# Mutating a minibinder against a bacterial 3-keto-5-aminohexanoate cleavage enzyme

The target enzyme: MSKQQRKVIISAAITGGVHTPTMSPYLPKTPDDIIKNSIDAYKAGAAVVHIHARKENGEPTADHKTFEYILSSIKKECDVIIGLTTGGAQGMTVEERLSVIDRFRPEMASANGGSINFCFSRLADTMENPEYDWEKPFITRTYDNIFKNTFKDMEYCITTMNKCGTMPEYEIFDYGQLSNLAYFKKKGVITQPIYLQFVPGIMGGMPISQEGMMFMIDQSKKILGNDIQFCSVGAGRRMFRTETLCALNGGNVRVGLEDGLYIKPNGELAVDNAAQVTKIRRILEDLDFEIADTSDAREMLHLKGIDQVGF

The starting binder: GPFDGYKDSEDNYYPYEFELNMARALLIRGVEKGNAKQIDAIAELYKDDPVIYELALMARAQL

Backbone model:
């Protein structure tokens, strides 16, 4: 039976470090919420889960014991590919941010494509009686925040991932960051296949638009080679349209409560990550795509395998 | 949800989608908690944003 000629990887970004508990009661808040949502997303069809850690009160954390609990608990239940965040916390050095990679040696991890003003502070003053006292200051301080990823930081990140056998998922916040990767490719620092993740919609980076995505795909191939693979964050209410466009243009897809809180453009909240995975899977299958399982995704992304992680 | 009647406009170039996403979520939670002050603050902050302002008015009407 004829198919669209390739399998599509579904990634689910479980909770992230941007949304706060006040914004949705369904945002995975605790380590146990993150574990359950990861396993349920896998059962729904996600081959990859992208993991940030949070404390019991939902506050983002870089704590290694919290990561260890989450990662080992997921691995105990299924063979889903785990992609670790390397975003850390504001003020951390690149060495501190990458320490989770050195310790846990995941199959995949985020690798940021450059520095960006990373801001979503405008709403802080509108929050009345947030569920937790940490939420308002967390949002407010993004106005004076730079997500620092210099060439030195990037080289450290890439070389650390090469040593650990971790496949970089290169997060691209803006067009110029493709040039940073081209530099490291030509310099021979990038030695693994290139997997890109476009991250539009952050104040300080490229906006979300259909034309913008088409431009970035075209430019990525011209700058980095026709053999690159890619996916895109589909922020907010546009998630499913964004991911459908990405898949139609040869990319993989990413959903998850990290990226958007909704199941419909009308503002209906997604009750969990599995609901978003189920929805994108249905769209893709109705378009005659096949969905990559974990074995397919490991082969497609050249991953070392679940038996070689450090957790 | 509180926005079931909203017809989303075509906006292929709308910047700052994460901000819009958070604003809509705070409006939804404002309705759930009966928090008129939060909804009114969002309406004022975004009074020149046709998407958020309309959603804020719809949210306020639910109280």
């Amino acid at each position: 039976m004829s198919k669209q000629q390739r399998k599509v990887i579904i990634s689910a970004a479980i909770t992230g470090g941007v949304h706060t508990p006040t914004m949705s009661p369904y945002l995975p808040k605790t380590p146990d919420d993150i574990i359950k949502n990861s396993i349920d997303a896998y059962k729904a069809g996600a081959a990859v889960v992208h993991i940030h850690a949070r404390k019991e009160n939902g506050e983002p954390t870089a704590d290694h014991k919290t990561f260890e609990y989450i990662l080992s608990s997921i691995k105990k239940e299924c063979d889903v590919i785990i992609g670790l965040t390397t975003g850390g916390a504001q003020g951390m050095t690149v060495e501190e941010r990458l320490s989770v990679i050195d310790r846990f040696r995941p199959e995949m991890a985020s690798a940021n494509g450059g520095s960006i003003n990373f801001c979503f502070s405008r709403l802080a003053d509108t929050m009345e009686n947030p569920e937790y006292d940490w939420e308002k200051p967390f949002i407010t301080r993004t106005y004076d925040n730079i997500f620092k990823n210099t060439f030195k930081d990037m080289e450290y990140c890439i070389t650390t991932m090469n040593k650990c056998g971790t496949m970089p998922e290169y997060e691209i916040f803006d067009y110029g960051q493709l040039s940073n990767l081209a530099y490291f490719k030509k310099k021979g620092v990038i030695t693994q296949p290139i997997y890109l993740q476009f991250v539009p919609g952050i104040m300080g980076g490229m906006p979300i638009s259909q034309e913008g995505m088409m431009f970035m795909i075209d430019q990525s191939k011209k700058i980095l080679g026709n053999d690159i693979q890619f996916c895109s964050v589909g922020a907010g209410r546009r998630m499913f349209r964004t991911e459908t466009l990405c898949a139609l243009n040869g990319g993989n897809v990413r959903v998850g409560l990290e990226d958007g809180l909704y199941i419909k453009p009308n503002g209906e909240l997604a009750v969990d990550n599995a609901a978003q995975v189920t929805k994108i899977r249905r769209i893709l299958e109705d378009l005659d795509f096949e969905i990559a399982d974990t074995s397919d995704a490991r082969e497609m992304l050249h991953l070392k395998g679940i038996d070689q992680v450090g957790f | 949800g509180p926005f079931d009647g909203y017809k989303d406009s075509e906006d292929n170039y709308y910047p700052y989608e994460f901000e819009l996403n958070m604003a809509r979520a705070l409006l939804i939670r404002g309705v759930e908690k009966g928090n008129a002050k939060q909804i009114d603050a969002i309406a004022e902050l975004y009074k020149d944003d046709p998407v958020i302002y309309e959603l804020a008015l719809m949210a306020r009407a639910q109280l």

Every structure and outcome here is a computed prediction, with nothing measured in a lab.

## The N-terminal loop and the helical face

Do D8F and L45V make the binder less effective? No, it is predicted to be far more effective. In the binder's loop, D8 forms a salt bridge with the target's R237, whereas F8 lies against R237, R238, R241 and P265. Arginines offer flat faces and long carbon stems, which may suit an aromatic ring. On the second helix, V45 keeps the target's T126 and trades R122 for D125. The credit cannot be divided, and both mutations enter the baseline, the best design so far.

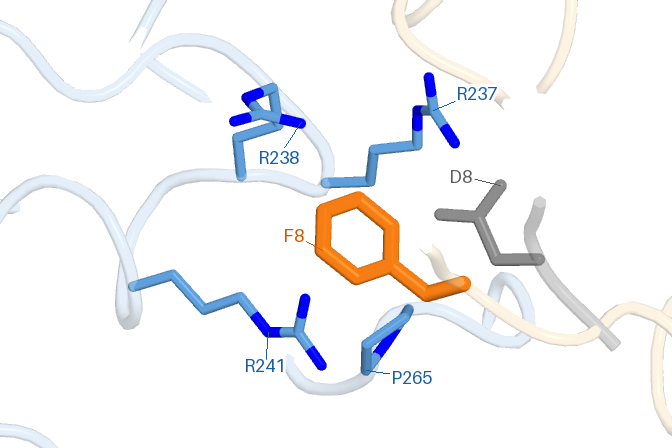
D8F beside the target's R237, R238, R241 and P265, with the old side chain gray, the new one orange and target residues blue. The close-ups each come from a single predicted structure, whose polar contacts are dashed; the text follows the consensus of the predictions, so the two can differ.

Would E19F with L20E be a step backward? Yes, predicted binding worsens sharply. On the baseline's first helix, E19 only grazes the target's R122, L123 and M203, while L20 rests against R237. The mutant cannot be placed reliably, so its contacts are unknown. Losing an acid near R122 or a nonpolar contact with R237 could be responsible.

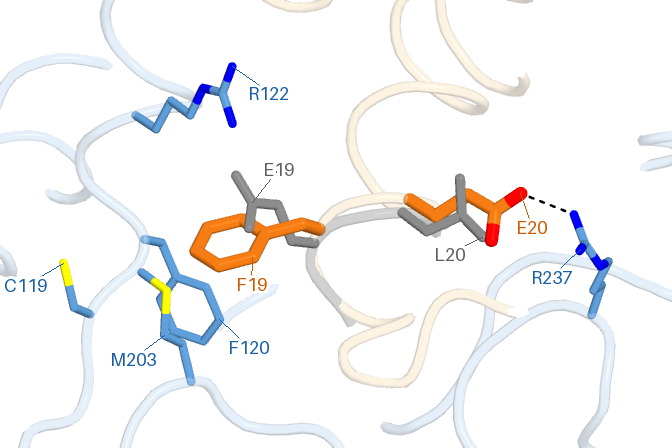
E19F and L20E near the target's F120, R122, M203 and R237.

Which way do F3Y and L26H shift affinity? Downward, by the prediction. The binder's F3 sits against the target's N266, which Y3 hardly reaches. L26 touches the target's L123, and H26 adds T22, M23 and M127. Those extra neighbors bring no net benefit, perhaps because a polar ring is a poor match for leucine and methionines.

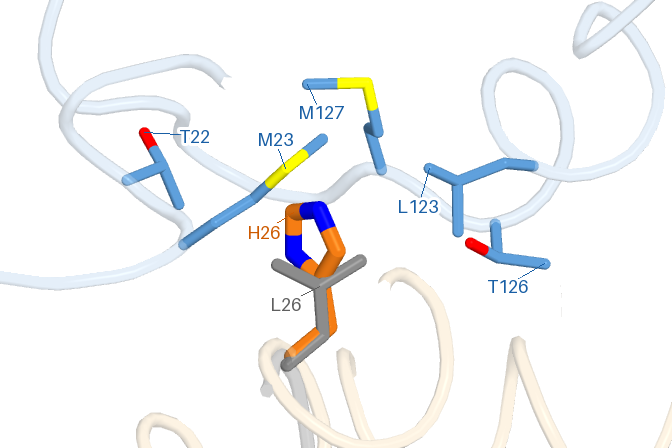
L26H among the target's T22, M23, L123, T126 and M127.

Do F8D and E19P make a better, worse or equivalent binder? A much worse one is predicted, with no dependable bound structure. F8D removes the ring from the target's arginines and P265. The starting binder docks with D8, though, which casts suspicion on P19: proline lacks a backbone NH and can distort a helix.

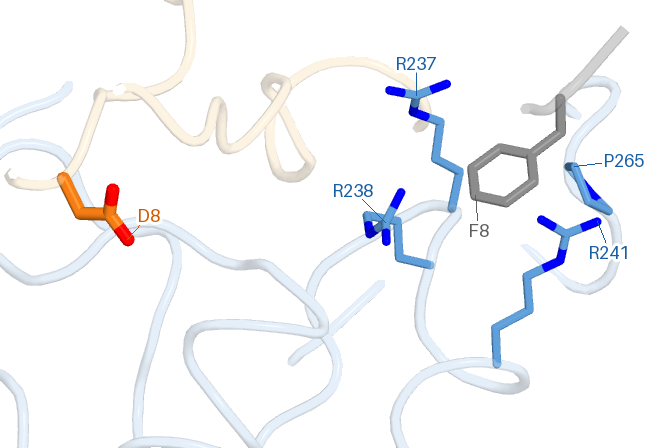
F8D, overlaid on the baseline's pose, near the target's R237, R238, R241 and P265.

## The second helix and the flanking contacts

Is the binder less effective with N12E and Q38H? Yes, far less in the prediction. In the binder's loop, E12 gains a salt bridge with the target's R237, and the backbone hydrogen bond that N12 makes there moves to R238. On the second helix, Q38 hydrogen-bonds to the target's backbone at T126 and E128, but H38 holds only T126. The rigid ring may be unable to span both, and the binder's A41 also loses touch with T126.

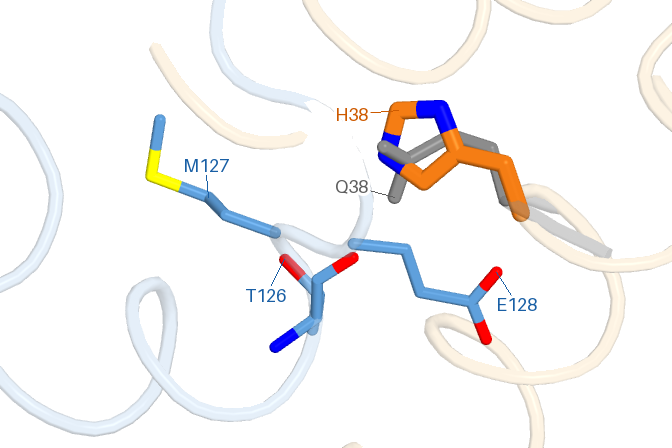
Q38H beside the target's T126, M127 and E128.

Would R29W and I42H set the binder back? Yes, expected binding falls steeply, and the docking becomes uncertain. The baseline's R29 hydrogen-bonds to the backbone of the target's T22 and leans on P25, while I42 covers T126. Tryptophan lacks arginine's flexible reach, and histidine makes a nonpolar contact polar. Either could explain the loss.

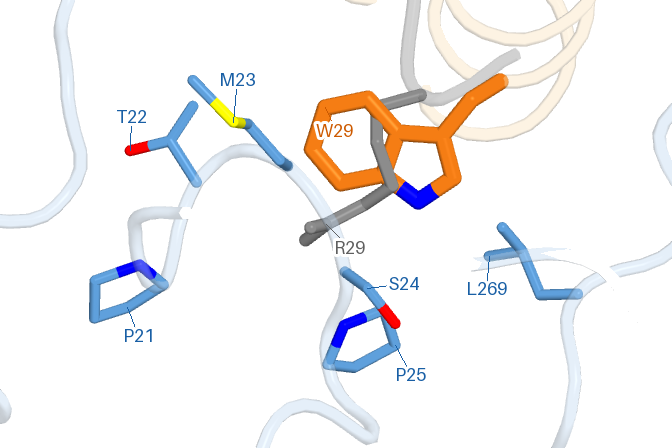
R29W, overlaid on the baseline's pose, near the target's P21, T22, M23 and P25.

Where does affinity go with F3L and E10R? It likely drops. L3 keeps only a faint version of F3's contact with the target's N266. The binder's E10 has a hydrogen bond to the target's Q210 and a salt bridge with R238, while R10 finds no lasting partner. A positive charge is plausibly unwelcome near so many arginines.

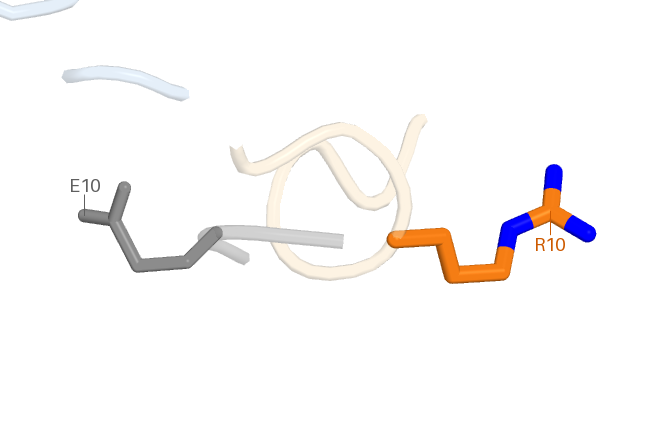
E10R, with the old binder overlaid on the new pose and no target residue close enough to draw.

How do Y16L and F18R compare with the baseline? They give a worse binder, as modelled. The binder's Y16 spreads over the target's G201, I202 and M203, but L16 reaches only M203. F18 nestles among the target's I202, V233, A235 and D259, and R18 retains just I202 and A235. The backbone hydrogen bonds from binder positions 17 and 18 to G201 also disappear. This largely nonpolar site seems to prefer rings to a smaller or charged side chain.

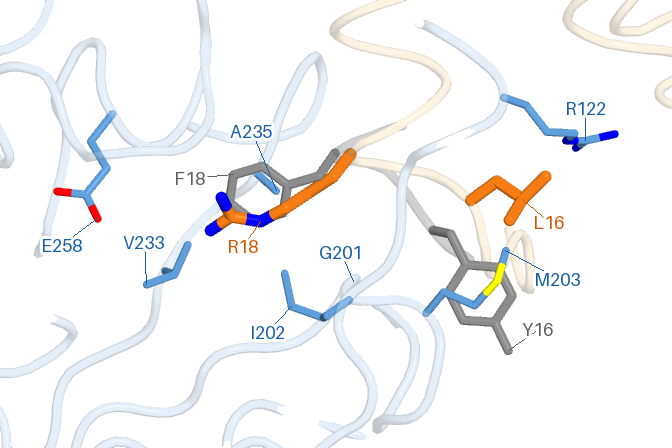
F18R and Y16L near the target's G201, I202, M203, V233 and A235.

Do A23M and A41E weaken the binder? Yes, severely according to the prediction, which no longer settles on a binding mode. The binder's A23 brushes the target's L123, and A41 sits against T126. Larger side chains may not fit, and E41 would also bring negative charge toward the target's D125 and E128.

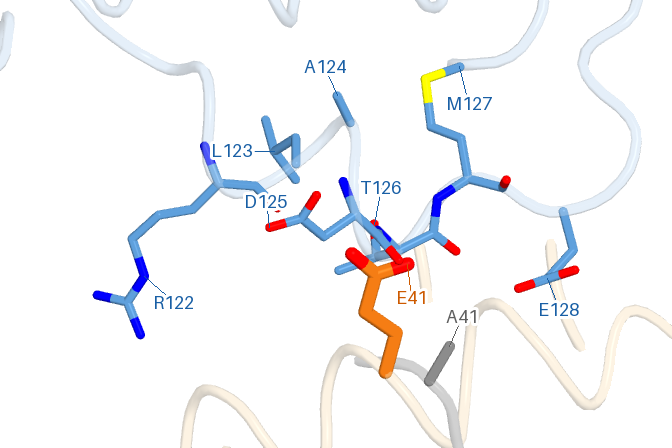
A41E, overlaid on the baseline's pose, near the target's D125, T126, M127 and E128.

## The loop and the start of the first helix

Are E17M and E19Y a step backward? Yes, a large predicted one, leaving no trustworthy pose. The binder's E17 bonds backbone to backbone with the target's G201, touches I208, A235 and R238, and forms a salt bridge with R237. Methionine could keep the backbone bond but not the charge pairing. E19Y removes a second acid, so the cause stays ambiguous.

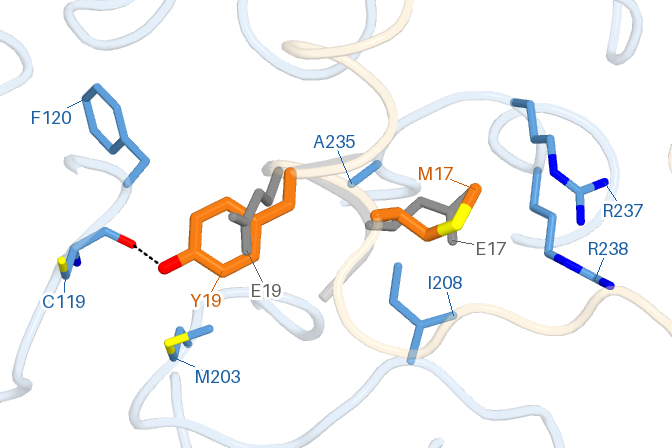
E17M and E19Y near the target's F120, M203, I208, A235, R237 and R238.

In which direction do S9P and E19R move affinity? Likely far downward, with the binder's position unresolved. Its S9 has no steady target contact and E19 only marginal ones, so lost contacts explain little. Proline may reshape the loop, or R19 may be repelled by the target's R122.

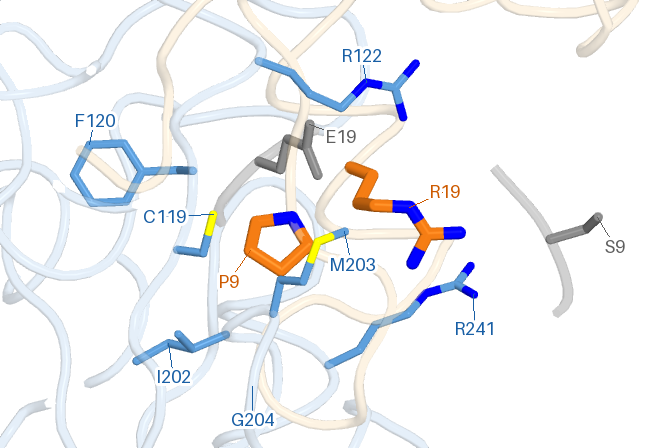
E19R and S9P, overlaid on the baseline's pose, with target residues including R122, M203 and R241.

## Around the target's Y262 and N266

Is R24M better, worse or equivalent? Better, in the prediction. On the first helix, R24 lies against the target's Y262 and hydrogen-bonds to the backbone of P265, but it also puts a positive charge close to R237. M24 gives up the hydrogen bond and keeps the Y262 contact. Relief of repulsion is the likely benefit, and M24 joins the baseline.

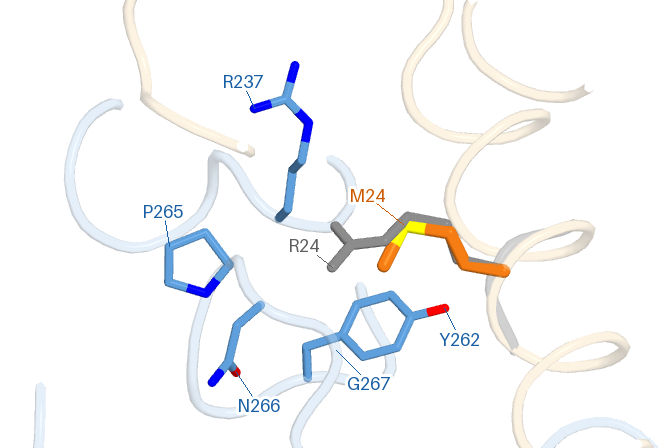
R24M beside the target's R237, Y262 and P265.

Do G1S and N35E leave the binder less effective? No, its predicted binding improves. G1 has no stable partner, while S1 touches the target's N266 and hydrogen-bonds to its backbone, possibly pinning down the binder's tip. N35 skims the target's E128, and E35 is similarly loose beside E128 and N129. The binder's R29 also shifts its hydrogen bonding from the target's P21 and T22 to N129. Neither mutation is tested alone, and both are carried forward.

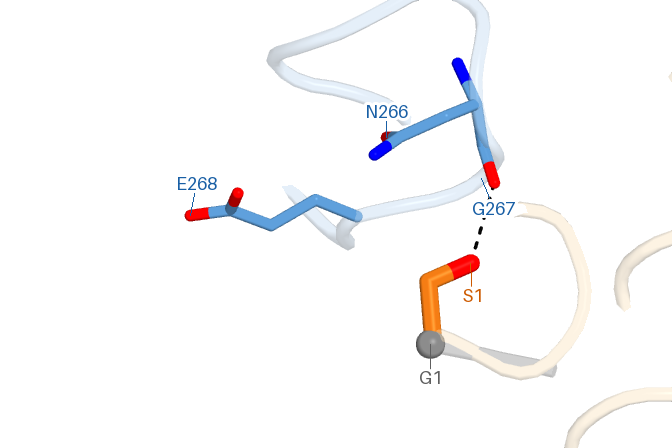
G1S beside the target's N266, G267 and E268.

Would M24L with R29D be a setback? Yes, modelled binding is far worse, and no convincing complex emerges. The baseline's M24 now touches the target's R237 and Y262, and branched leucine may fit differently. R29 bonds to the target's N129 backbone and forms a salt bridge with E131. Aspartate is too short to copy this and carries the same charge as E131, making it the stronger suspect.

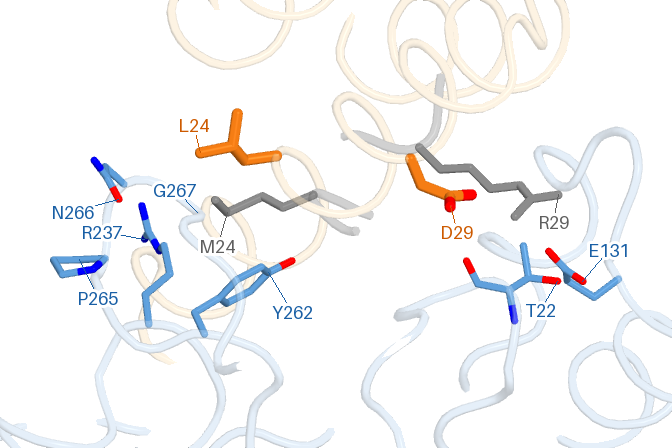
R29D and M24L, overlaid on the baseline's pose, near the target's T22, E131, R237 and Y262.

## Around the target's R122 and I208

Which way does E19H push affinity? Steeply downward, the prediction says, and the pose becomes unreliable. In this baseline the binder's E19 forms a salt bridge with the target's R122, which histidine cannot replace. This mutation stands alone, and every earlier mutant lacking E19 also fares badly. A need for negative charge here would fit them all, even though the contact looks faint in the earlier baseline.

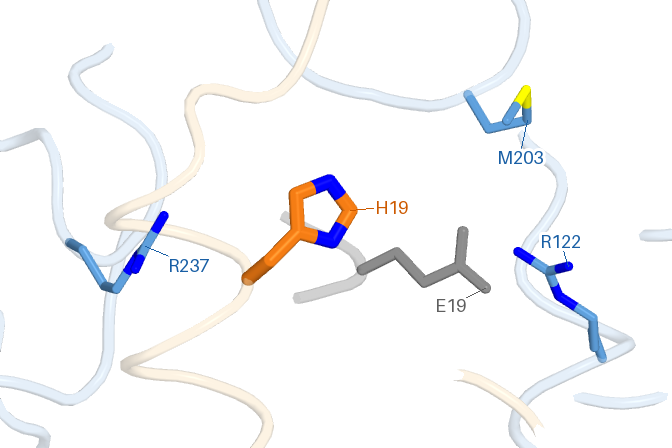
E19H, overlaid on the baseline's pose, near the target's R122, M203 and R237.

Do P15T and Y46R yield a better, worse or equivalent binder? A far worse one is expected, with no clear docking position. The binder's P15 rests on the target's P207 and shares a backbone hydrogen bond with I208, an arrangement that threonine may loosen. Y46 lies against the target's R122 and T126, where arginine would bring like charges together.

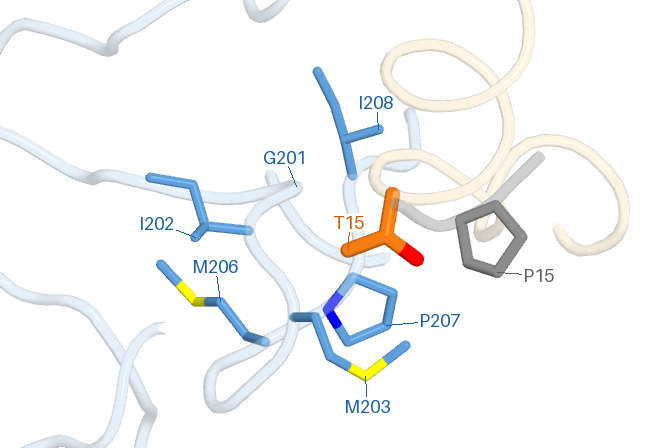
P15T, overlaid on the baseline's pose, near the target's M206, P207 and I208.

## What this target wants

The best design overall carries G1S, D8F, R24M, N35E and L45V. It is predicted to bind far better than the starting binder, with a confidently modelled interface.

Its sequence: SPFDGYKFSEDNYYPYEFELNMAMALLIRGVEKGEAKQIDAIAEVYKDDPVIYELALMARAQL

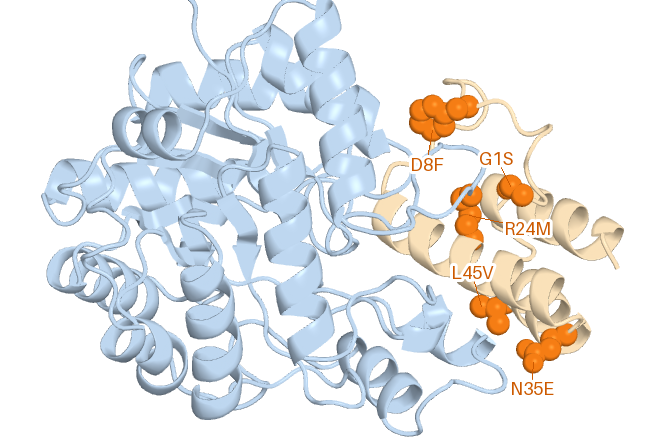
The final complex, with the target pale blue, the binder pale orange and side chains that differ from the start as orange spheres.

Around the target's R237, R238 and R241, the predictions favor an aromatic ring at binder position 8, acids at 10 and 17, and an uncharged side chain such as methionine at 24. They also favor glutamate at 19, facing the target's R122. Only the preferences at 19 and 24 rest on single mutations, and the others are inferred from pairs.

In the center, the favored binder keeps P15, Y16 and F18 against the target's stretch from G201 to I208, combining nonpolar contact with backbone hydrogen bonds. Its N21 and M22, never mutated, meet the target's H19.

At the edges, the predictions favor S1 and F3 beside the target's N266, a long positive side chain at 29 near E131, and glutamine at 38 for backbone hydrogen bonds. The target's L123 and T126 appear to suit the nonpolar L26, A41, I42 and V45, along with aromatic Y46.

The changes to avoid, as predicted, are replacing E19, adding positive charge near the target's arginines, putting acids at 29 or 41, and placing proline in the first helix. Extra contacts or a new salt bridge are not enough to mark a mutant as better.